# Designing a minibinder for a PqqD family protein

The target is a PqqD family protein from Victivallales, or possibly one domain of it. Its site spans several strands, the adjoining loops and a largely nonpolar patch between helices.

Target sequence: MTRAGFSAIYRDEKEIGAILFNAETGESYGLNPVAKAIWEGASAGVGREGIFEMLRQRFAGVPESARNDIDELINMLLNKGFLQNVPENNGGI

Starting binder, 90 residues: SVEEALKKLQRIAQFRGFKIIDIFPEEDDPEYEKEFEKLQIRFFKDLLKEMEEELQKDPKLSKKEKKKVKKFVKEAIKELEELEKELEES

Here is the predicted structure of the unmutated complex.
């Protein structure tokens, strides 16, 4: 499961989307409304399937292939330090 | 340290183009992109002001160091305001 990275700064820009900034690297991204929703779910620890279902509830026409977009975005945000992995509460891990 | 704080402020002020992550984008909308860039500039101005306010309250910084931060932030905001005006004219 994931949460916001320690250096990640987030600004909600309502219907326009959101802004992410990494204070350690200086990288900045704007997020359109769908990308913003993915980040909100991931930063709150919602799993990829839960994020997919949330997108289908909030947005029209979300295809099955959106699972790939969710996965790619989460992996990119992890790689750039906007998200971090946290251990699940599961013995032996 | 003030040097680490100034480096963070410099990264904020060194805004160099940005990318919008568009998942399922609608048609190309140059007004949306321009509006987003303006919001990002405002975000950086606000962030500079917030970080300066916190540094001015820091008892570990000397008066000389606080004055240096104040001057840096003032100049960085001025540069961001110039970029904002250029976007309005484009």
């Amino acid at each position: 499961m994931t949460r916001a990275g320690f250096s990640a700064i987030y600004r909600d820009e309502k219907e326009i989307g959101a802004i992410l900034f990494n204070a350690e690297t200086g990288e900045s991204y704007g997020l359109n409304p769908v990308a913003k929703a993915i980040w909100e779910g991931a930063s709150a620890g919602v799993g990829r399937e839960g994020i997919f279902e949330m997108l289908r509830q909030r947005f029209a026409g979300v295809p099955e292939s959106a699972r790939n977009d969710i996965d790619e975005l989460i992996n990119m945000l992890l790689n750039k330090g906007f998200l971090q992995n946290v251990p699940e509460n599961n013995g032996g891990i | 340290s003030v040097e680490e704080a100034l480096k963070k402020l410099q990264r904020i002020a060194q805004f160099r183009g940005f990318k919008i992550i568009d998942i399922f984008p609608e048609e190309d909308d140059p007004e949306y992109e321009k509006e987003f860039e303006k919001l990002q500039i405002r975000f950086f101005k606000d962030l500079l002001k917030e970080m300066e306010e916190e540094l001015q309250k820091d008892p570990k910084l000397s008066k000389k160091e606080k004055k240096k931060v104040k001057k840096f932030v003032k100049e960085a905001i001025k540069e961001l305001e110039e970029l904002e005006k250029e976007l309005e004219e484009s």

All structures here are computed, and each effect reflects a model's rating of the interface rather than a measurement. Each step mutates the incumbent, the best design so far. Residues belong to the binder unless marked as the target's.

## Step 1

Q: What do R11T, I21F and F43Q do together?

A: The design ranks far lower, so the starting binder stays. T11 loses arginine's hydrogen bonds to the backbone of target A23 and E24, and F21 loses target A35. Q43 hydrogen-bonds to target R11 and E13 but gives up the target's nonpolar I9, I19 and F21, probably a poor exchange.

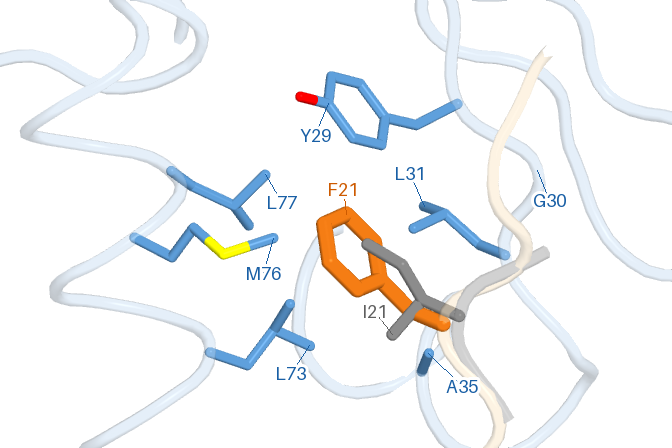
I21F, with the old side chain gray and the new one orange, near target Y29, L31 and L73 in blue. Only one of the repeated predictions is pictured each time, with dashes for its possible hydrogen bonds; the discussion ignores those that don't recur across predictions.

## Step 2

Q: How does the loop mutation I23L fare?

A: It ranks better and becomes the incumbent. Leucine keeps the backbone hydrogen bond to target N32 and the packing against target V34 and A35, while trading target L73 for D69. Branching farther from the backbone may suit this helical surface.

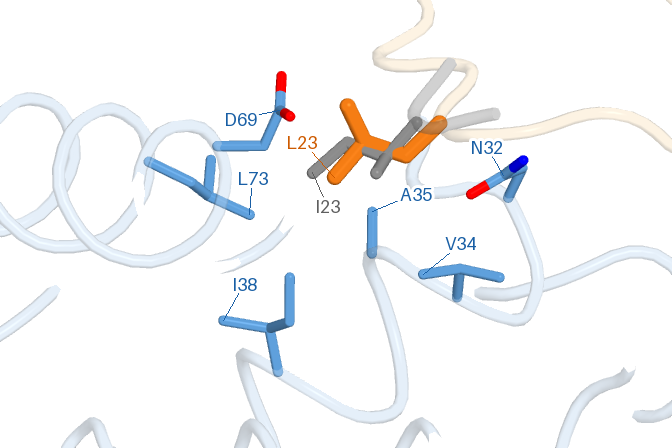
I23L beside target N32, V34, A35 and D69.

## Step 3

Q: What follows from K8R, I12E, F43A and L47I?

A: Predicted binding is much weaker, and the set is dropped. In the first helix, position 8 still only grazes the target, and E12 loses its packing against target F21. In the second, A43 retains only target R11, which I47 also reaches. Stripping nonpolar cover from the target's strands is a likely cost.

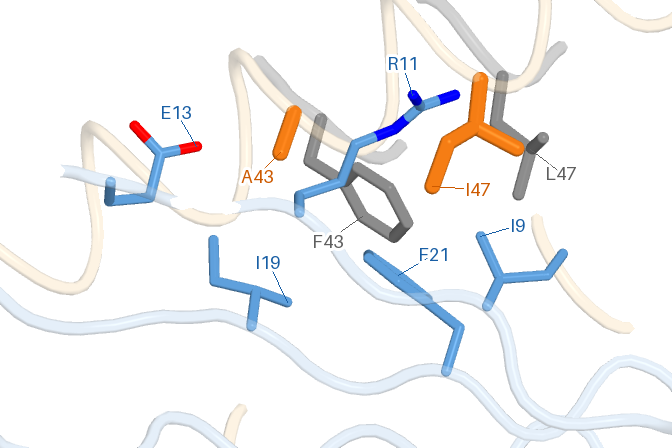
F43A and L47I with target I9, R11, I19 and F21.

## Step 4

Q: Does D22N change the ranking?

A: It ranks about level, so D22 stays. Both loop residues hydrogen-bond to target N32 and rest against it, suggesting that this contact needs no negative charge.

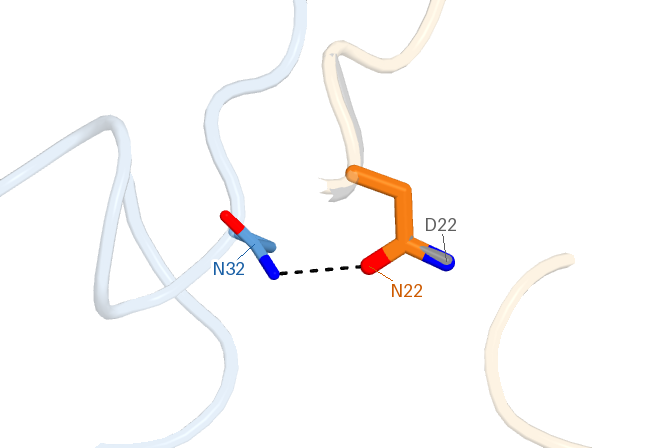
D22N next to target N32.

## Step 5

Q: What about R11A, I21F and D46T?

A: The variant comes out far behind in the prediction and is set aside. A11 loses the hydrogen bonds to the target's loop, F21 exchanges target A35 for M76, and T46 cannot keep the salt bridge with target R11. Any of these could contribute.

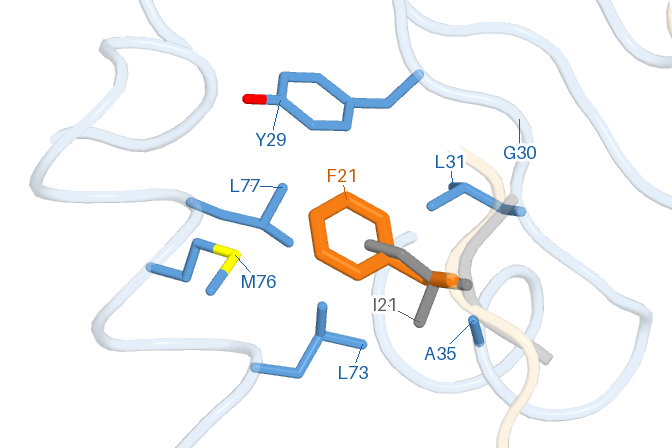
I21F among target Y29, L31, A35 and M76.

## Step 6

Q: Where do G17K, F36M and Q40R leave the design?

A: It ranks higher, and all three carry forward. K17, in a loop, only brushes target S28. On the second helix, M36 keeps target I16 and G30 but releases target A18 and L31, while R40 gains a hydrogen bond to target S28. Nearby, R16 now bonds to the backbone of target T25, and F18 meets target S28 and Y29, so a better-seated loop may be part of the benefit.

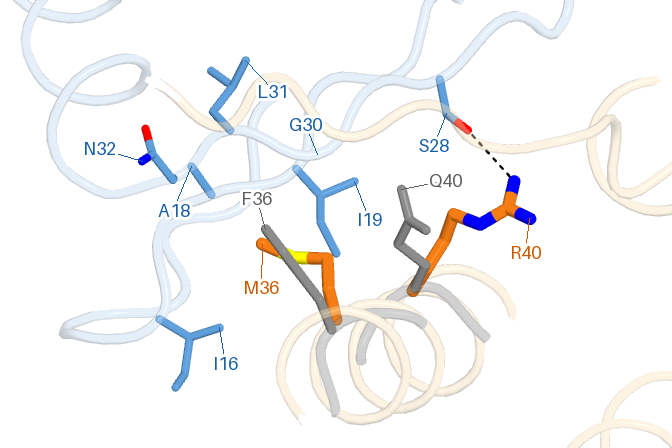
F36M and Q40R with target I16, I19, S28 and G30.

## Step 7

Q: How do K19T, M36K and L39M perform?

A: They underperform badly in silico and are discarded. T19 preserves the strand pairing, and M39 keeps target E13 and I16. K36, however, hardly reaches target I16, and R40 loses its bond to target S28. A charge at 36 may be ill suited to that nonpolar contact.

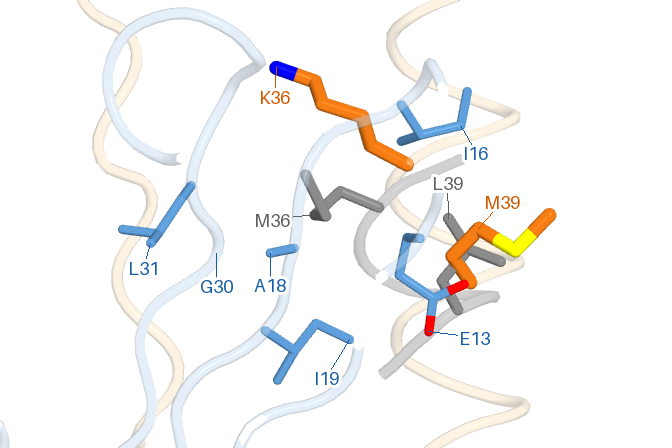
L39M and M36K near target E13, I16 and G30.

## Step 8

Q: What does F43D do alone?

A: It ranks worse, so F43 remains. Aspartate still touches target R11 and F21 but loses target I9 and I19, and puts a negative charge near target E13. Lost hydrophobic packing and repulsion plausibly both matter.

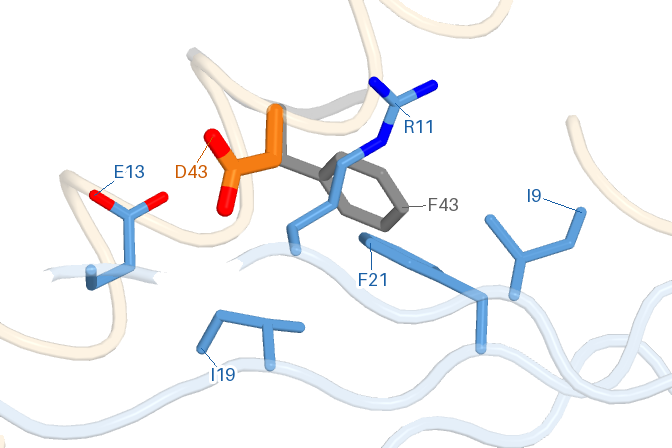
F43D facing target I9, R11, E13, I19 and F21.

## Step 9

Q: What happens with R11L, L23Q, F24T and F43Y?

A: The design ranks much lower, and the incumbent holds. L11 lies against the target's loop without arginine's hydrogen bonds. Q23 keeps only target V34, T24 has no stable partner, and Y43 loses target I9 and F21. With losses across the site, no single mutation can be blamed.

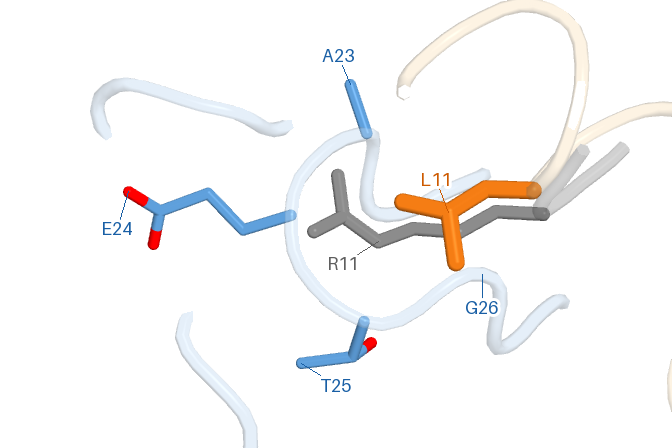
R11L beside target A23, E24, T25 and G26.

## Step 10

Q: How does F15L compare?

A: Predicted binding is essentially unchanged, and F15 is retained. Neither side chain makes lasting contact with the target from this loop, which fits the result.

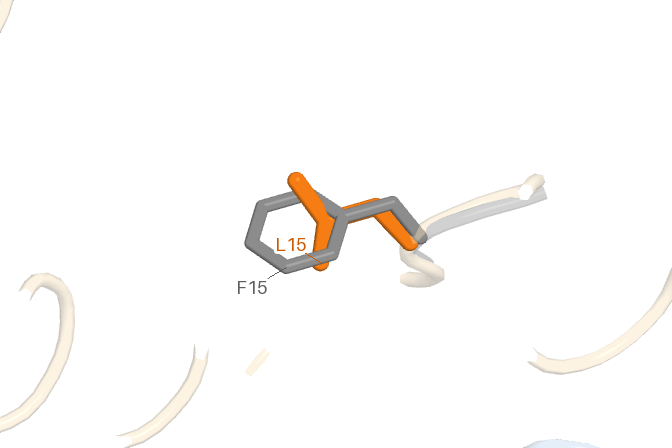
F15L, with no target residue near enough to draw.

## Step 11

Q: What comes of E3K, D29Q, K38I and L87V?

A: The variant outperforms the incumbent in silico and replaces it. None of these positions, spread over three helices and a loop, steadily touches the target before or after. The only new feature is E4 approaching the like-charged target E24, so the contacts do not explain the gain.

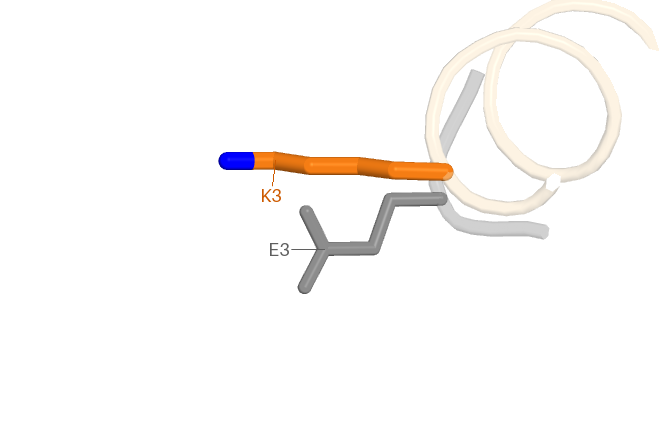
E3K, with no target residue within drawing range.

## Step 12

Q: What is the effect of F24G?

A: Predicted binding is weaker, so F24 stays. Its ring reaches from the loop to target P63, A66 and D69, and glycine gives up all of that. Added loop flexibility may also cost something.

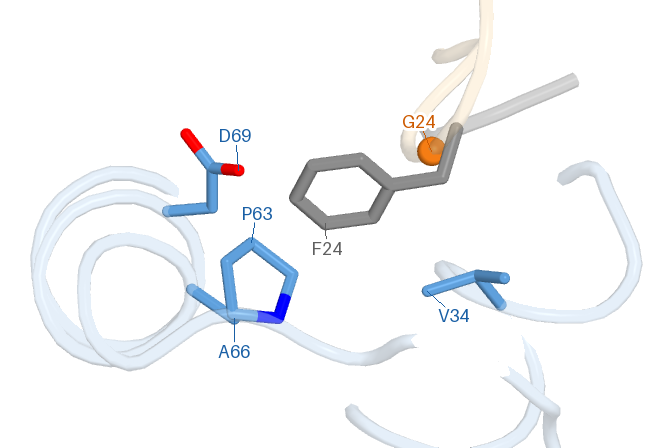
F24G with target V34, P63, A66 and D69.

## Step 13

Q: How do I20P, D22R, L23I and L39I rank?

A: They rank far worse and are not kept. P20 withdraws from target G30, and R22 loses the hydrogen bond to target N32, while I23 and I39 keep the existing partners. Proline may distort the binder's strand, and L23I also undoes step 2.

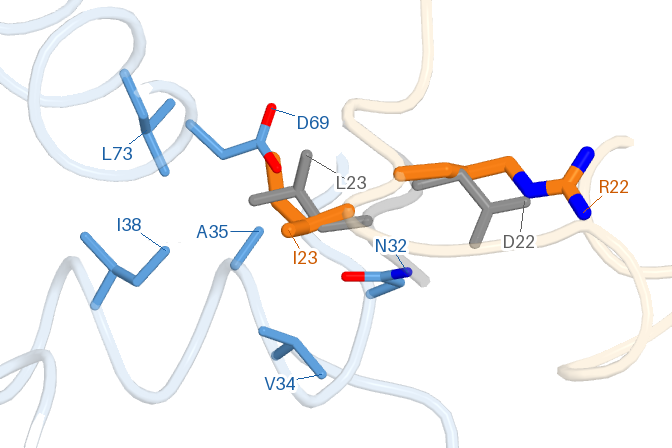
L23I and D22R near target N32, V34, A35 and D69.

## Step 14

Q: What do R16A, F18Y, I21V and L47Q bring?

A: The design falls far behind in the prediction, leaving the incumbent in place. A16 and Y18 lose their hold on the target, and Q47 merely grazes target I9. V21 keeps only target Y29, losing even the backbone bonds to target G30 and N32, which suggests that the binder has shifted.

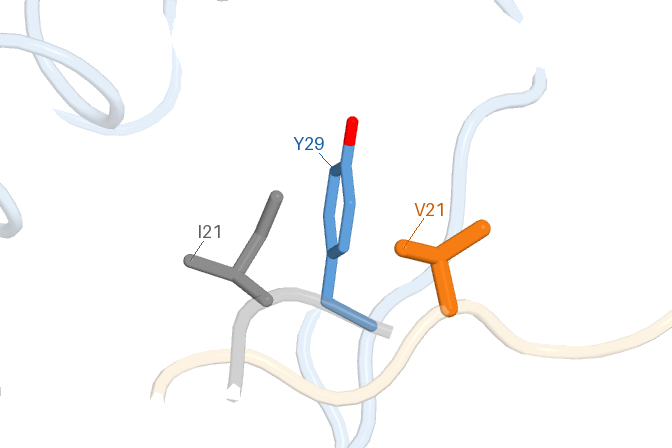
I21V near target Y29, with the old binder overlaid on the new pose.

## Step 15

Q: And F18M, L23I, F24R and R40K?

A: This set ranks far lower and is dropped. M18 loses target S28, and K40 loses target I19. I23 gains target I38 but lacks the backbone bond to target N32. R24 trades the ring's packing for a hydrogen bond to the backbone of target A60; step 12 suggests that packing is valuable.

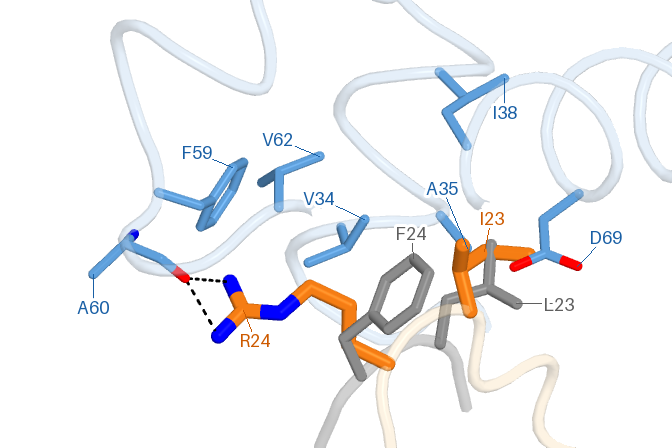
L23I and F24R among target V34, I38, A60 and D69.

## Step 16

Q: What results from D22I, L39I and L47F?

A: Predicted binding is far weaker, so none carries forward. I22 loses the hydrogen bond to target N32, I39 adds target I19, and F47 keeps target I9 and F21. The lost polar contact may matter, but these modest changes hardly explain so large a drop.

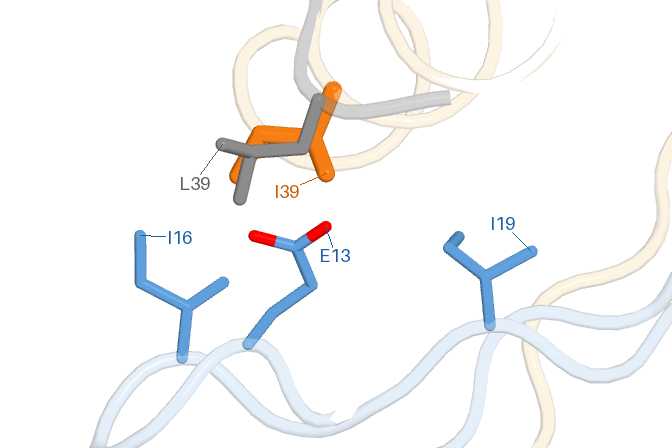
L39I beside target E13, I16 and I19.

## Step 17

Q: How does the design respond to I21Y, F24K and Y32I?

A: It underperforms by a wide margin in silico and is discarded. Y21 still reaches target L73 and M76 but leaves target Y29, L31 and A35, perhaps because the ring fits poorly. K24 and I32 make no stable contact, which removes Y32's hydrogen bond to the backbone of target I16.

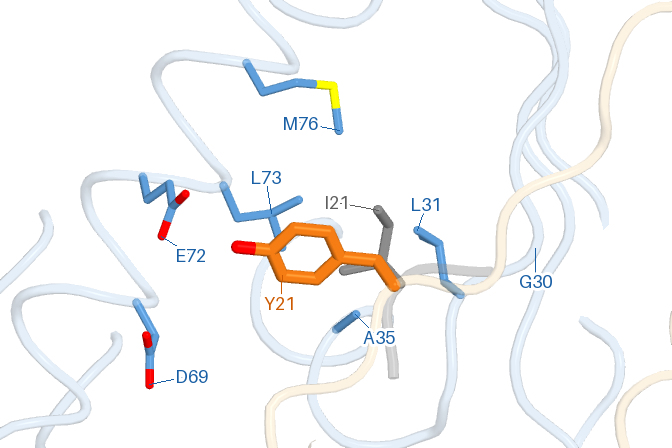
I21Y with target L31, A35, L73 and M76.

## The resulting design

The best design is that of step 11, which ranks far better than the start and has a confidently predicted interface. It carries E3K, G17K, I23L, D29Q, F36M, K38I, Q40R and L87V.

Final sequence: SVKEALKKLQRIAQFRKFKIIDLFPEEDQPEYEKEMEILRIRFFKDLLKEMEEELQKDPKLSKKEKKKVKKFVKEAIKELEELEKEVEES

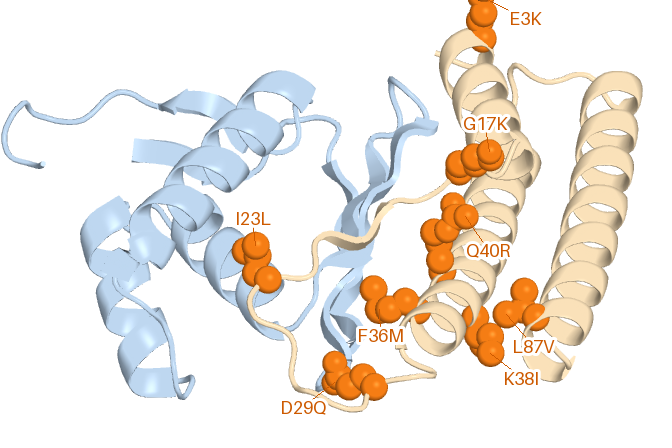
The whole final complex, with the target pale blue, the binder pale orange and the mutated side chains as orange spheres.

## What this target wants

The predictions favor a binder strand paired with the backbone of target G30 and N32, with I21 against the nonpolar patch. In the following loop they prefer leucine to isoleucine at 23 and phenylalanine to glycine at 24, while either aspartate or asparagine serves at 22.

Across the target's strands, they favor hydrophobic F43 over aspartate, with I12, M36, L39 and L47 supplying further packing. Polar contacts surround these: R11 and R16 bond to the target's loop backbone, Y32 to the backbone of target I16, R40 to target S28, and D46 to target R11.

The clearest things to avoid are aspartate at 43 and removal of the ring at 24. Aromatics or valine at 21, proline at 20, lysine at 36 and replacements of R11 also look unfavorable in the predictions, though each appears only alongside other mutations.